The target here is an ImmA/IrrE family metallo-endopeptidase from Ruminococcus, and the binder is a 76-residue minibinder. All the structures and binding outcomes below were computed; nobody has measured any of them.

Target sequence: MTIFEVVEELKEKYGTTDPFVLCEYLGVKVSVSPLGSLKGLYTYIDNEPVIIISSTIKRIPQLLVCGHELGHHVLHSNIAMQGALREFTFFNMRDKTEAEANRFLANLNIDDDELDALFREGRSVTEAAQILCFPEELLNIKIADMVRRGYEYENYSGNIRLF

Starting design: MEVSLEDLSEEDREYVEELAKKIKELSSEGNNFDEIIELVIELAEFLKKIFGKGSSSLTFVLNYDDFRIYLAIFFW

The starting design has two helices followed by two strands. In the model, strand 2 ran alongside the target's strand around Gly40 to Tyr44, with backbone hydrogen bonds to Gly40, Tyr42 and Tyr44. Strand 1 and the N-terminal loop lay against the target's Phe88 to Met93 strand. Helix 2 covered a greasy patch that included the target's Leu35, Leu38, Leu41, Val50 and Ile52. Each trial below was compared with the template, meaning the best design at that point.

### Trial 1

The substitutions were Leu5 to Pro, Glu45 to Trp, Arg68 to Lys and Ala72 to Leu. Of the two, the template and this variant, the better predicted binder of the target was neither. On helix 2, Glu45 had rested on the target's Leu38, and Trp45 spread over Leu35 to Leu38. On strand 2, Arg68 had packed against Ala80, while Lys68 hydrogen-bonded to that residue's backbone. Lysine keeps the positive charge, which may be why little changed. The template stayed as it was.

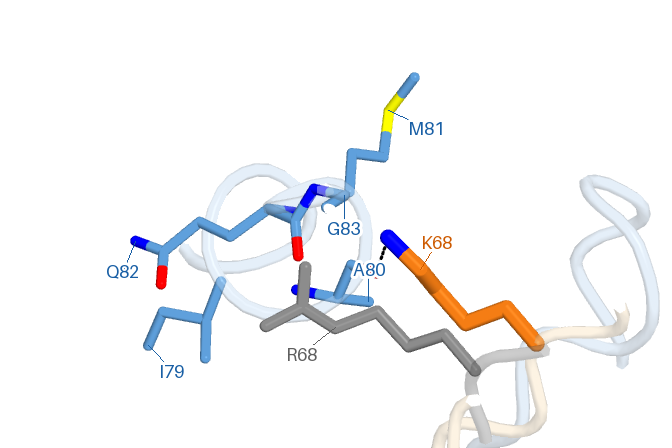
Close-up of Arg68 to Lys, with the old side chain in gray, the new one in orange, and the target's Ile79, Ala80, Met81, Gln82 and Gly83 in blue. Dashes in these pictures mark polar contacts in a single prediction; the discussion ignores those that don't recur across predictions.

### Trial 2

Ser55 to Arg plus Arg68 to Ser vs. the template: predicted equivalent. Ser55, in the loop before strand 1, had no steady partner, and Arg55 formed a salt bridge with the target's Asp95. Ser68 merely brushed Ala80 and its neighbors. A gain at one site may have offset a loss at the other, though the pair can't show that. The template was kept.

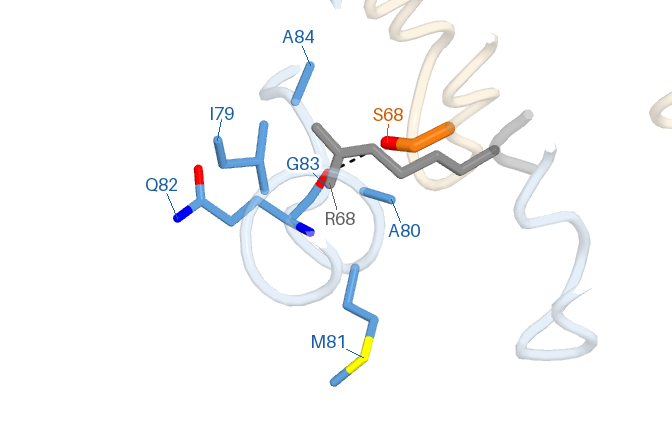
Close-up of Arg68 to Ser, with the target's Ile79, Ala80, Met81, Gln82, Gly83 and Ala84.

### Trial 3

This trial combined Glu2 to Leu, Ser27 to Met, Ile37 to Tyr and Lys48 to Tyr. According to the prediction, they made the binder worse at holding the target. On helix 2, Tyr37 still covered the target's Ile52 and added Ile45 and Val50, but nearby Phe33 lost Lys29 and Val50. Tyr48 kept Leu38 but not Lys48's hydrogen bond to Ser37. The bulkier Tyr37 may have crowded Phe33. The template was unchanged.

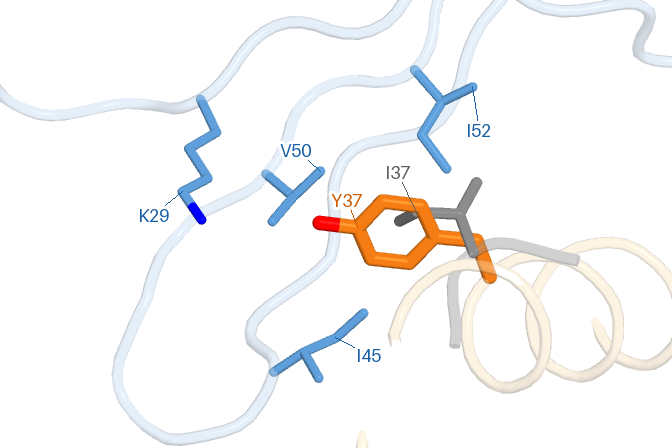
Close-up of Ile37 to Tyr, with the target's Lys29, Ile45, Val50 and Ile52.

### Trial 4

The substitutions were Lys48 to Arg, on helix 2, and Leu71 to Lys, on strand 2. Of the two designs, the better binder was predicted to be the template. Arg48 did what Lys48 had done, hydrogen-bonding to the target's Ser37 and packing on Leu38. Leu71 had packed on Leu41; Lys71 found no steady partner. A charged side chain probably suits that greasy spot poorly, but the whole binder also sat differently, so the comparison is loose. The template carried on.

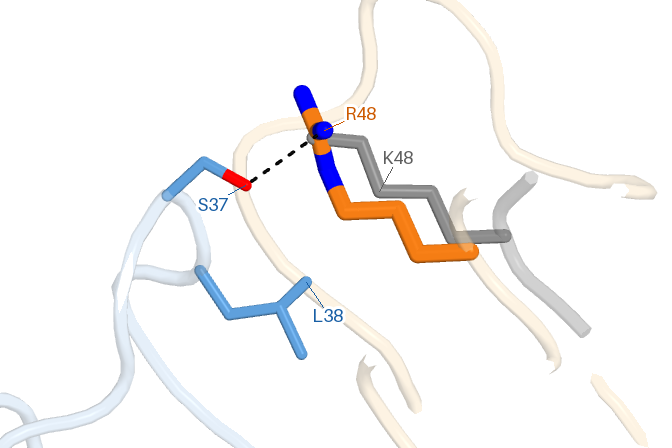
Close-up of Lys48 to Arg, with the target's Ser37 and Leu38.

### Trial 5

Arg68 to Thr plus Tyr70 to Lys vs. the template: predicted weaker. Both residues are on strand 2. Thr68 still touched the target's Ala80 and hydrogen-bonded to its backbone. Tyr70 had packed on Tyr42, Tyr44 and Ala80; Lys70 lost Tyr44, along with the backbone pairing there, and gained a hydrogen bond to the backbone of His76. A likely cost is placing a charge in a mostly nonpolar pocket. Neither substitution was kept.

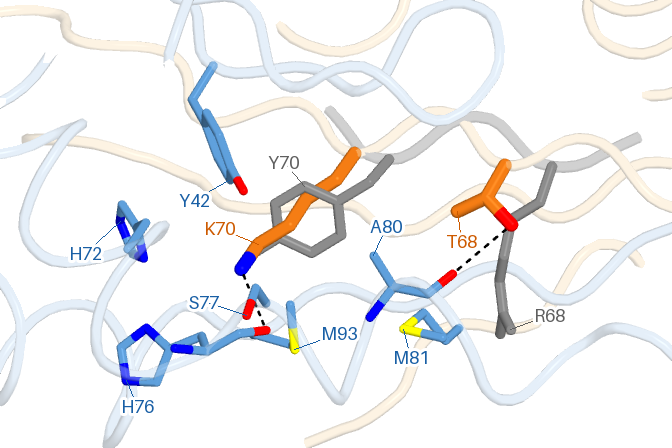
Close-up of Tyr70 to Lys and Arg68 to Thr, with the target's Tyr42, His72, His76, Ser77, Ala80, Met81 and Met93.

### Trial 6

Here Leu8 became Phe, Asp65 became Gly, Tyr70 became Phe and Phe75 became Trp. According to the prediction, the binder was no better or worse at holding the target. Phe70 kept the target's Tyr42 and both backbone hydrogen bonds, trading Tyr44 and Ala80 for His76. Gly65 kept its backbone bond with Glu87, Trp75 stayed on Leu38, and Phe8 settled on Phe90. Phe70 is still large and aromatic, which fits the small effect. The template stood.

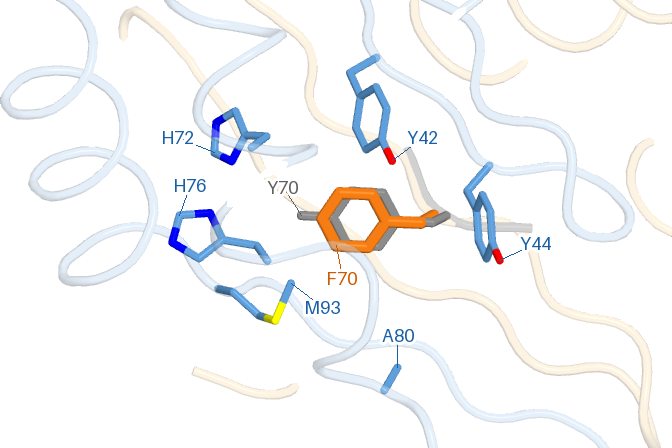
Close-up of Tyr70 to Phe, with the target's Tyr42, Tyr44, His72, His76, Ala80 and Met93.

### Trial 7

Tyr64 to Leu, on strand 1, was paired with Tyr70 to Val, on strand 2. Of the template and this variant, the predicted better binder was the template. Leu64 gained packing on the target's Phe88. Val70 kept Tyr42 and Tyr44 but lost Ala80 and the backbone pairing with Tyr44. Valine is nonpolar but small, so it may have underfilled the pocket. The template went on unaltered.

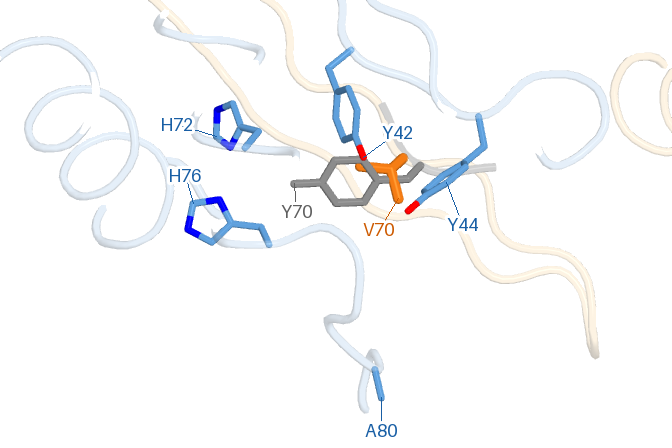
Close-up of Tyr70 to Val, with the target's Tyr42, Tyr44, His72, His76 and Ala80.

### Trial 8

Phe67 to Ile plus Ile73 to Tyr vs. the template: equivalent, as predicted. Both sit on strand 2. Phe67 had packed on the target's Ile45 and Asp46, and the smaller Ile67 only grazed Asp46. Tyr73 stayed on Leu38, as Ile73 had. Elsewhere, Val40 lost Leu41 and Thr43 while Tyr64 gained Phe88, so contacts were both won and lost. The template was retained.

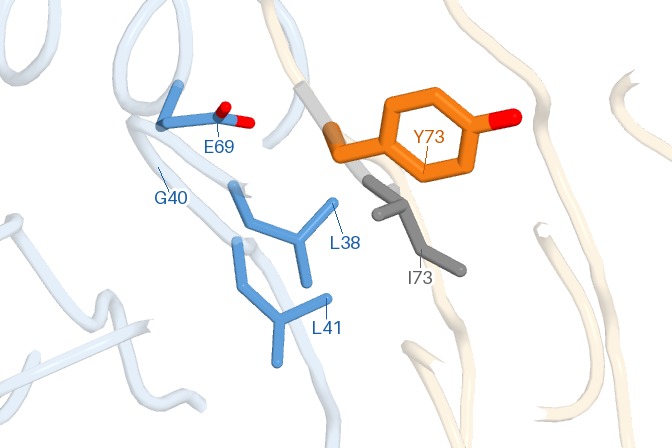
Close-up of Ile73 to Tyr, with the target's Leu38, Gly40, Leu41 and Glu69.

### Trial 9

The substitutions were Met1 to Glu and Glu45 to Lys. According to the prediction, they made the binder better at holding the target. Glu1, at the N-terminus, gained a backbone pairing with the target's Asn92. On helix 2, Lys45 packed on Leu35 as well as Leu38. Arg68 also picked up Met81 and the backbone of Gly83. Lysine's long aliphatic stretch may suit the leucines, but the two changes weren't separated. Both joined the template.

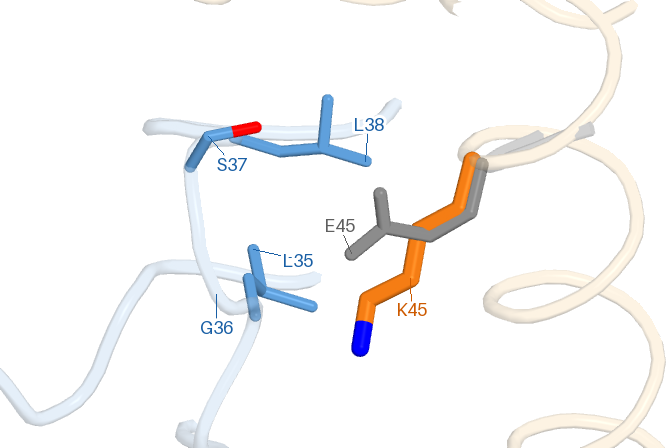
Close-up of Glu45 to Lys, with the target's Leu35, Gly36, Ser37 and Leu38.

### Trial 10

Glu17 to Leu, on helix 1, came with Leu58 to Ile, on strand 1. Of the two, the template was predicted to be the better binder by a large margin. Leu17 packed on the target's Phe88 just as Glu17 had. Leu58 had lightly touched Asn92 and Glu98, and Ile58 kept only Asn92. These contacts don't explain so large a drop. Neither change was carried forward.

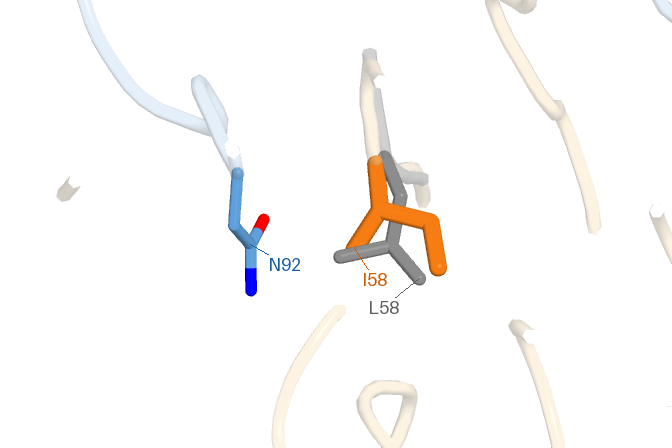
Close-up of Leu58 to Ile, with the target's Asn92.

### Trial 11

Leu5 to Phe, Thr59 to Leu, Tyr70 to Thr and Ala72 to Thr vs. the template: far weaker, by prediction. On strand 1, Thr59 had hydrogen-bonded to the target's Glu98 and paired with Met93's backbone. Leu59 lost both, pairing with Phe91 instead. Thr70 kept Tyr44 and Ala80 but lost Tyr42, His76 and Ser77. Nonpolar Leu59 can't replace the hydroxyl facing Glu98, a plausible part of the loss. The template stayed put.

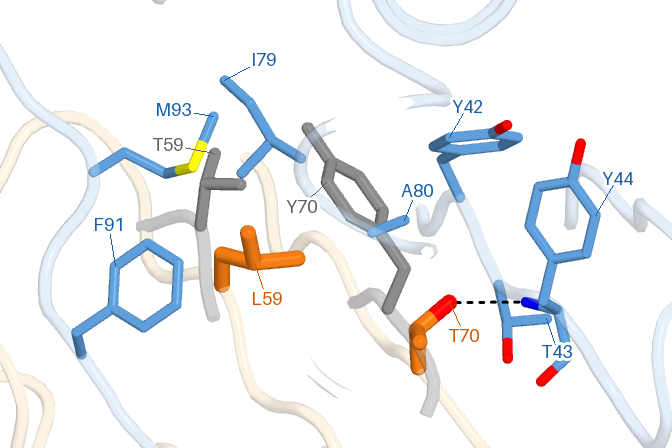
Close-up of Tyr70 to Thr and Thr59 to Leu, with the target's Tyr42, Thr43, Tyr44, Ile79, Ala80, Phe91 and Met93.

### Trial 12

This trial made Val16 to Ile, Ile37 to Leu, Lys48 to Val and Arg68 to Ser. According to the prediction, the binder became worse at holding the target. Arg68 had by now been hydrogen-bonding to the backbone of the target's Met81 and Gly83 and packing on Met81 and Leu85; Ser68 held nothing steadily. Val48 kept Leu38 but lost the bond to Ser37. Serine is probably too short to replace arginine here. The template was kept.

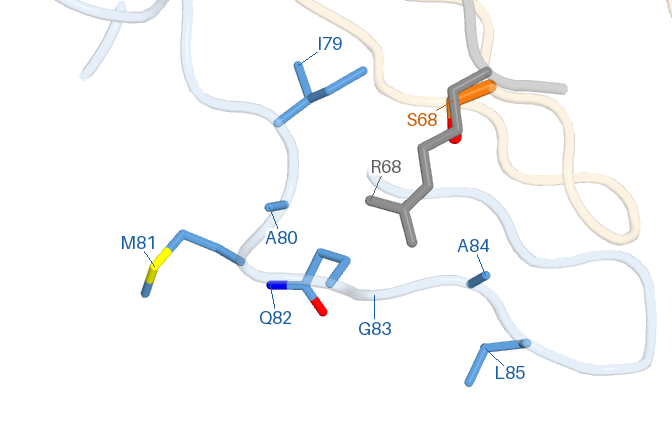
Close-up of Arg68 to Ser, with the target's Ile79, Ala80, Met81, Gln82, Gly83, Ala84 and Leu85.

### Trial 13

Leu5 became Arg, Ala44 became Ser, Phe60 became Tyr and Leu71 became Ile. Of the two, the template was the better predicted binder, by far. In the N-terminal loop, Leu5 had packed on the target's Phe88, which Arg5 gave up. Ser44 and Ile71 both loosened their hold on Leu41, while Tyr60 kept Phe90 and Asn92. Losing nonpolar contact at several spots may explain the fall. Nothing was carried forward.

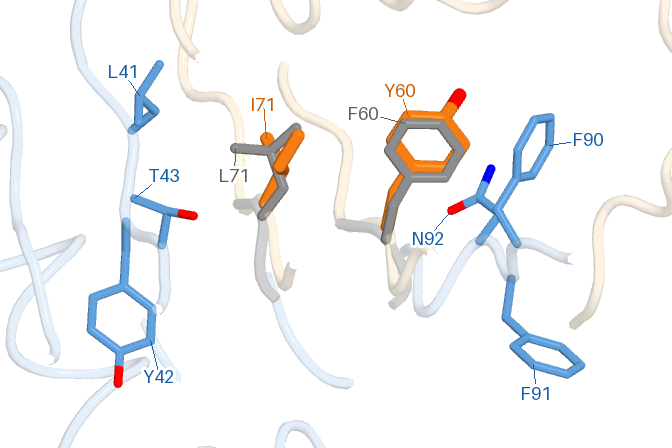
Close-up of Phe60 to Tyr and Leu71 to Ile, with the target's Leu41, Tyr42, Thr43, Phe90, Phe91 and Asn92.

### Trial 14

Val3 to Ile plus Phe74 to Val vs. the template: predicted stronger. Ile3, in the N-terminal loop, touched the target's Phe90 only lightly, where Val3 had packed on it. On strand 2, Val74 kept the backbone pairing with Lys39 and Gly40 and the contact with His68, but lost the packing on Lys39, Gly40 and Val65. The direct contacts shrank, so they don't explain the gain. Both substitutions entered the template.

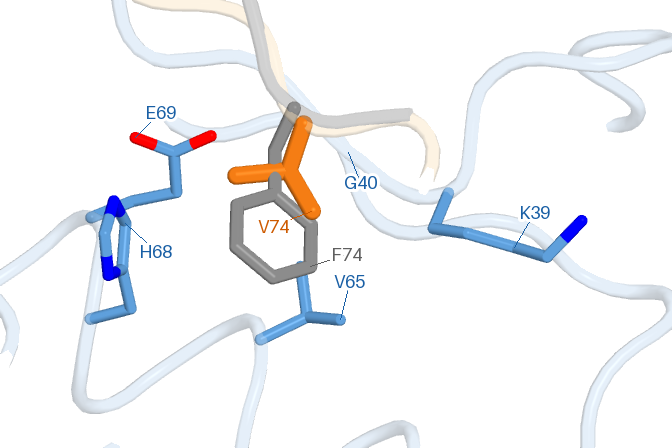
Close-up of Phe74 to Val, with the target's Lys39, Gly40, Val65, His68 and Glu69.

### Trial 15

The substitutions were Ser4 to Asn, Ser55 to Arg, Tyr70 to Leu and Trp76 to Asn. According to the prediction, the binder was better at holding the target. Leu70 packed on the target's Tyr42, Tyr44, Ser77, Ala80 and Met81, keeping its backbone bonds to Thr43 and Tyr44. Arg55 formed the salt bridge with Asp95 again. Asn76 gave up Trp76's packing for a backbone hydrogen bond to Lys39. Leucine's nonpolar bulk suits the pocket, though credit can't be divided. All four joined the template.

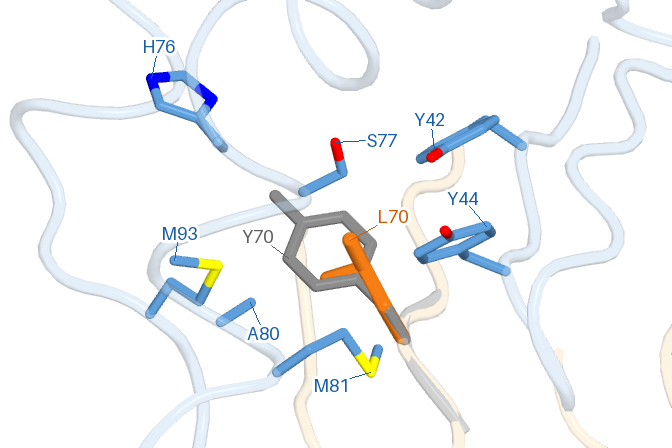
Close-up of Tyr70 to Leu, with the target's Tyr42, Tyr44, His76, Ser77, Ala80, Met81 and Met93.

### Trial 16

Ile36 to His, Lys45 to Met, Phe60 to Val and Leu70 to Asn were tried together. Of the two, the template was predicted to bind far better. Asn70 lost all of Leu70's packing and the pairing with the target's Tyr44, keeping only the backbone bond to Thr43. Val60 swapped Phe90 and Asn92 for Phe91, while Met45 stayed on Leu38. A polar side chain in the nonpolar pocket is a likely contributor. The template was untouched.

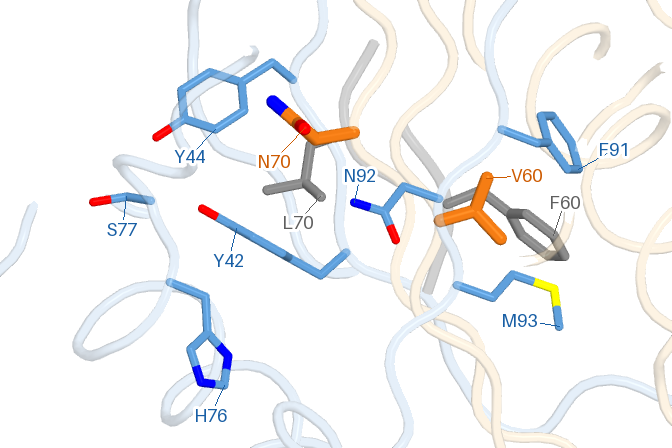
Close-up of Leu70 to Asn and Phe60 to Val, with the target's Tyr42, Tyr44, His76, Ser77, Phe91, Asn92 and Met93.

### Trial 17

Asp65 to Asn plus Arg68 to Ser vs. the template: weaker, according to the model. Asp65, in the turn between the strands, had paired with the backbone of the target's Arg86 and Glu87; Asn65 kept only Glu87. Arg68 had hydrogen-bonded to the backbone of Ala80, Met81, Gln82 and Ala84, and Ser68 lost all of that. The shorter side chain again seems a likely cost. The template remained.

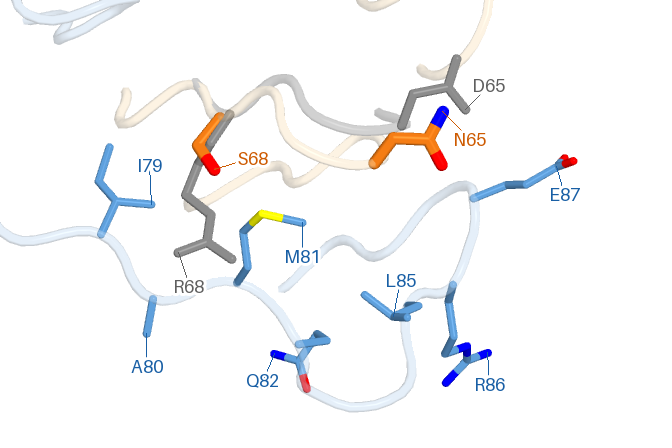
Close-up of Arg68 to Ser and Asp65 to Asn, with the target's Ile79, Ala80, Met81, Gln82, Leu85, Arg86 and Glu87.

### Trial 18

Val74 to Ile was combined with Phe75 to Val, at the end of strand 2. According to the prediction, the pair made the binder worse at holding the target. Ile74 actually gained packing, on the target's Gly40 and Glu69. Val75 only skimmed Leu38, where Phe75 had packed firmly. Losing that aromatic bulk may have outweighed the gain. The template kept Val74 and Phe75.

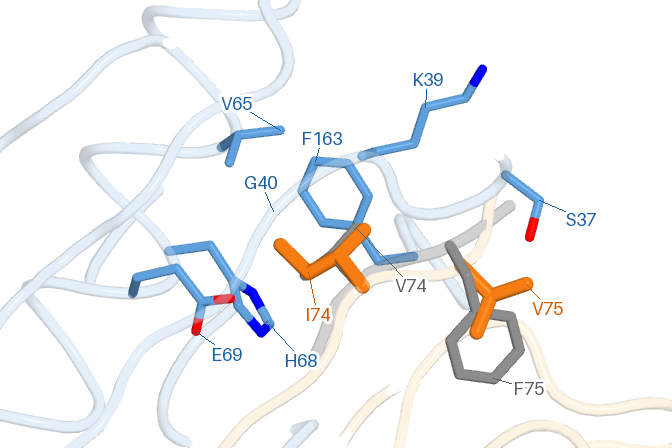
Close-up of Val74 to Ile and Phe75 to Val, with the target's Ser37, Lys39, Gly40, Val65, His68, Glu69 and Phe163.

### Trial 19

The substitutions were Ile3 to Glu, Leu62 to Phe, Asp65 to His and Leu70 to Glu. Of the two, the template was the better binder by a wide predicted margin. Glu70 kept its backbone bonds but lost the target's Tyr42, Ala80 and Met81. Glu3 lost its backbone bonds with Asn92, while Phe62 held Phe88 and Phe90 as Leu62 had. Putting a charge at position 70 probably hurt. None of the four was adopted.

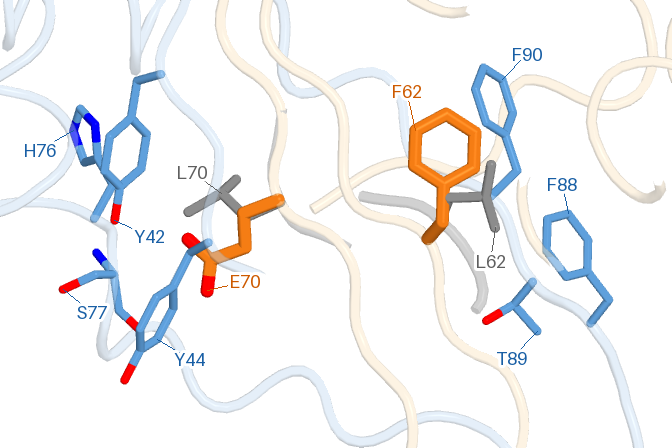
Close-up of Leu70 to Glu and Leu62 to Phe, with the target's Tyr42, Tyr44, His76, Ser77, Phe88, Thr89 and Phe90.

### Where it ended up

The overall best was the template from trial 15, predicted to bind far better than the starting design. It carries Met1 to Glu, Val3 to Ile, Ser4 to Asn, Glu45 to Lys, Ser55 to Arg, Tyr70 to Leu, Phe74 to Val and Trp76 to Asn.

Final design: EEINLEDLSEEDREYVEELAKKIKELSSEGNNFDEIIELVIELAKFLKKIFGKGRSSLTFVLNYDDFRILLAIVFN

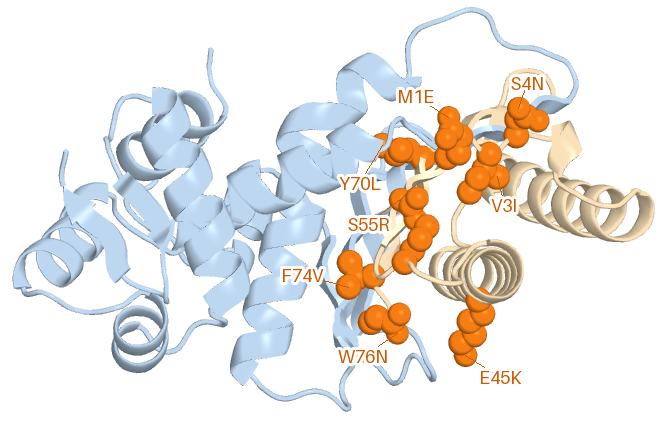
The whole final complex, with the target in pale blue, the binder in pale orange, and the side chains that differ from the start as orange spheres.

### What this target wants from a binder

The predictions favor a large, nonpolar side chain at binder position 70, facing the target's Tyr42, Tyr44 and Ala80. Leu came in with a gain and Phe with no change, while Val, Thr, Lys, Asn and Glu all came with losses. Other substitutions were always present, but the pattern is consistent.

Position 68 favors a long, positively charged residue that can reach the backbone of the target's 80 to 84 loop. Lys came out level; Ser was level once, alongside Arg55, and worse twice. Arg55 itself is a reasonable choice opposite Asp95.

Around the target's Leu35, Leu38 and Leu41, the predictions favor Lys45, Lys48, Leu71 and an aromatic residue at 75. Avoid a charge at 71. Val74 is favored over Phe or Ile, though the contacts don't say why.

Against the target's Phe88 to Met93 strand, the safer course is to keep Leu5, Thr59 and Phe60, and to avoid a charge at position 3 or 5. Those warnings come from mixed trials, so they're tentative. Above all, preserve the backbone pairing of both binder strands, and don't count contacts alone: several variants gained packing and were still predicted to bind worse.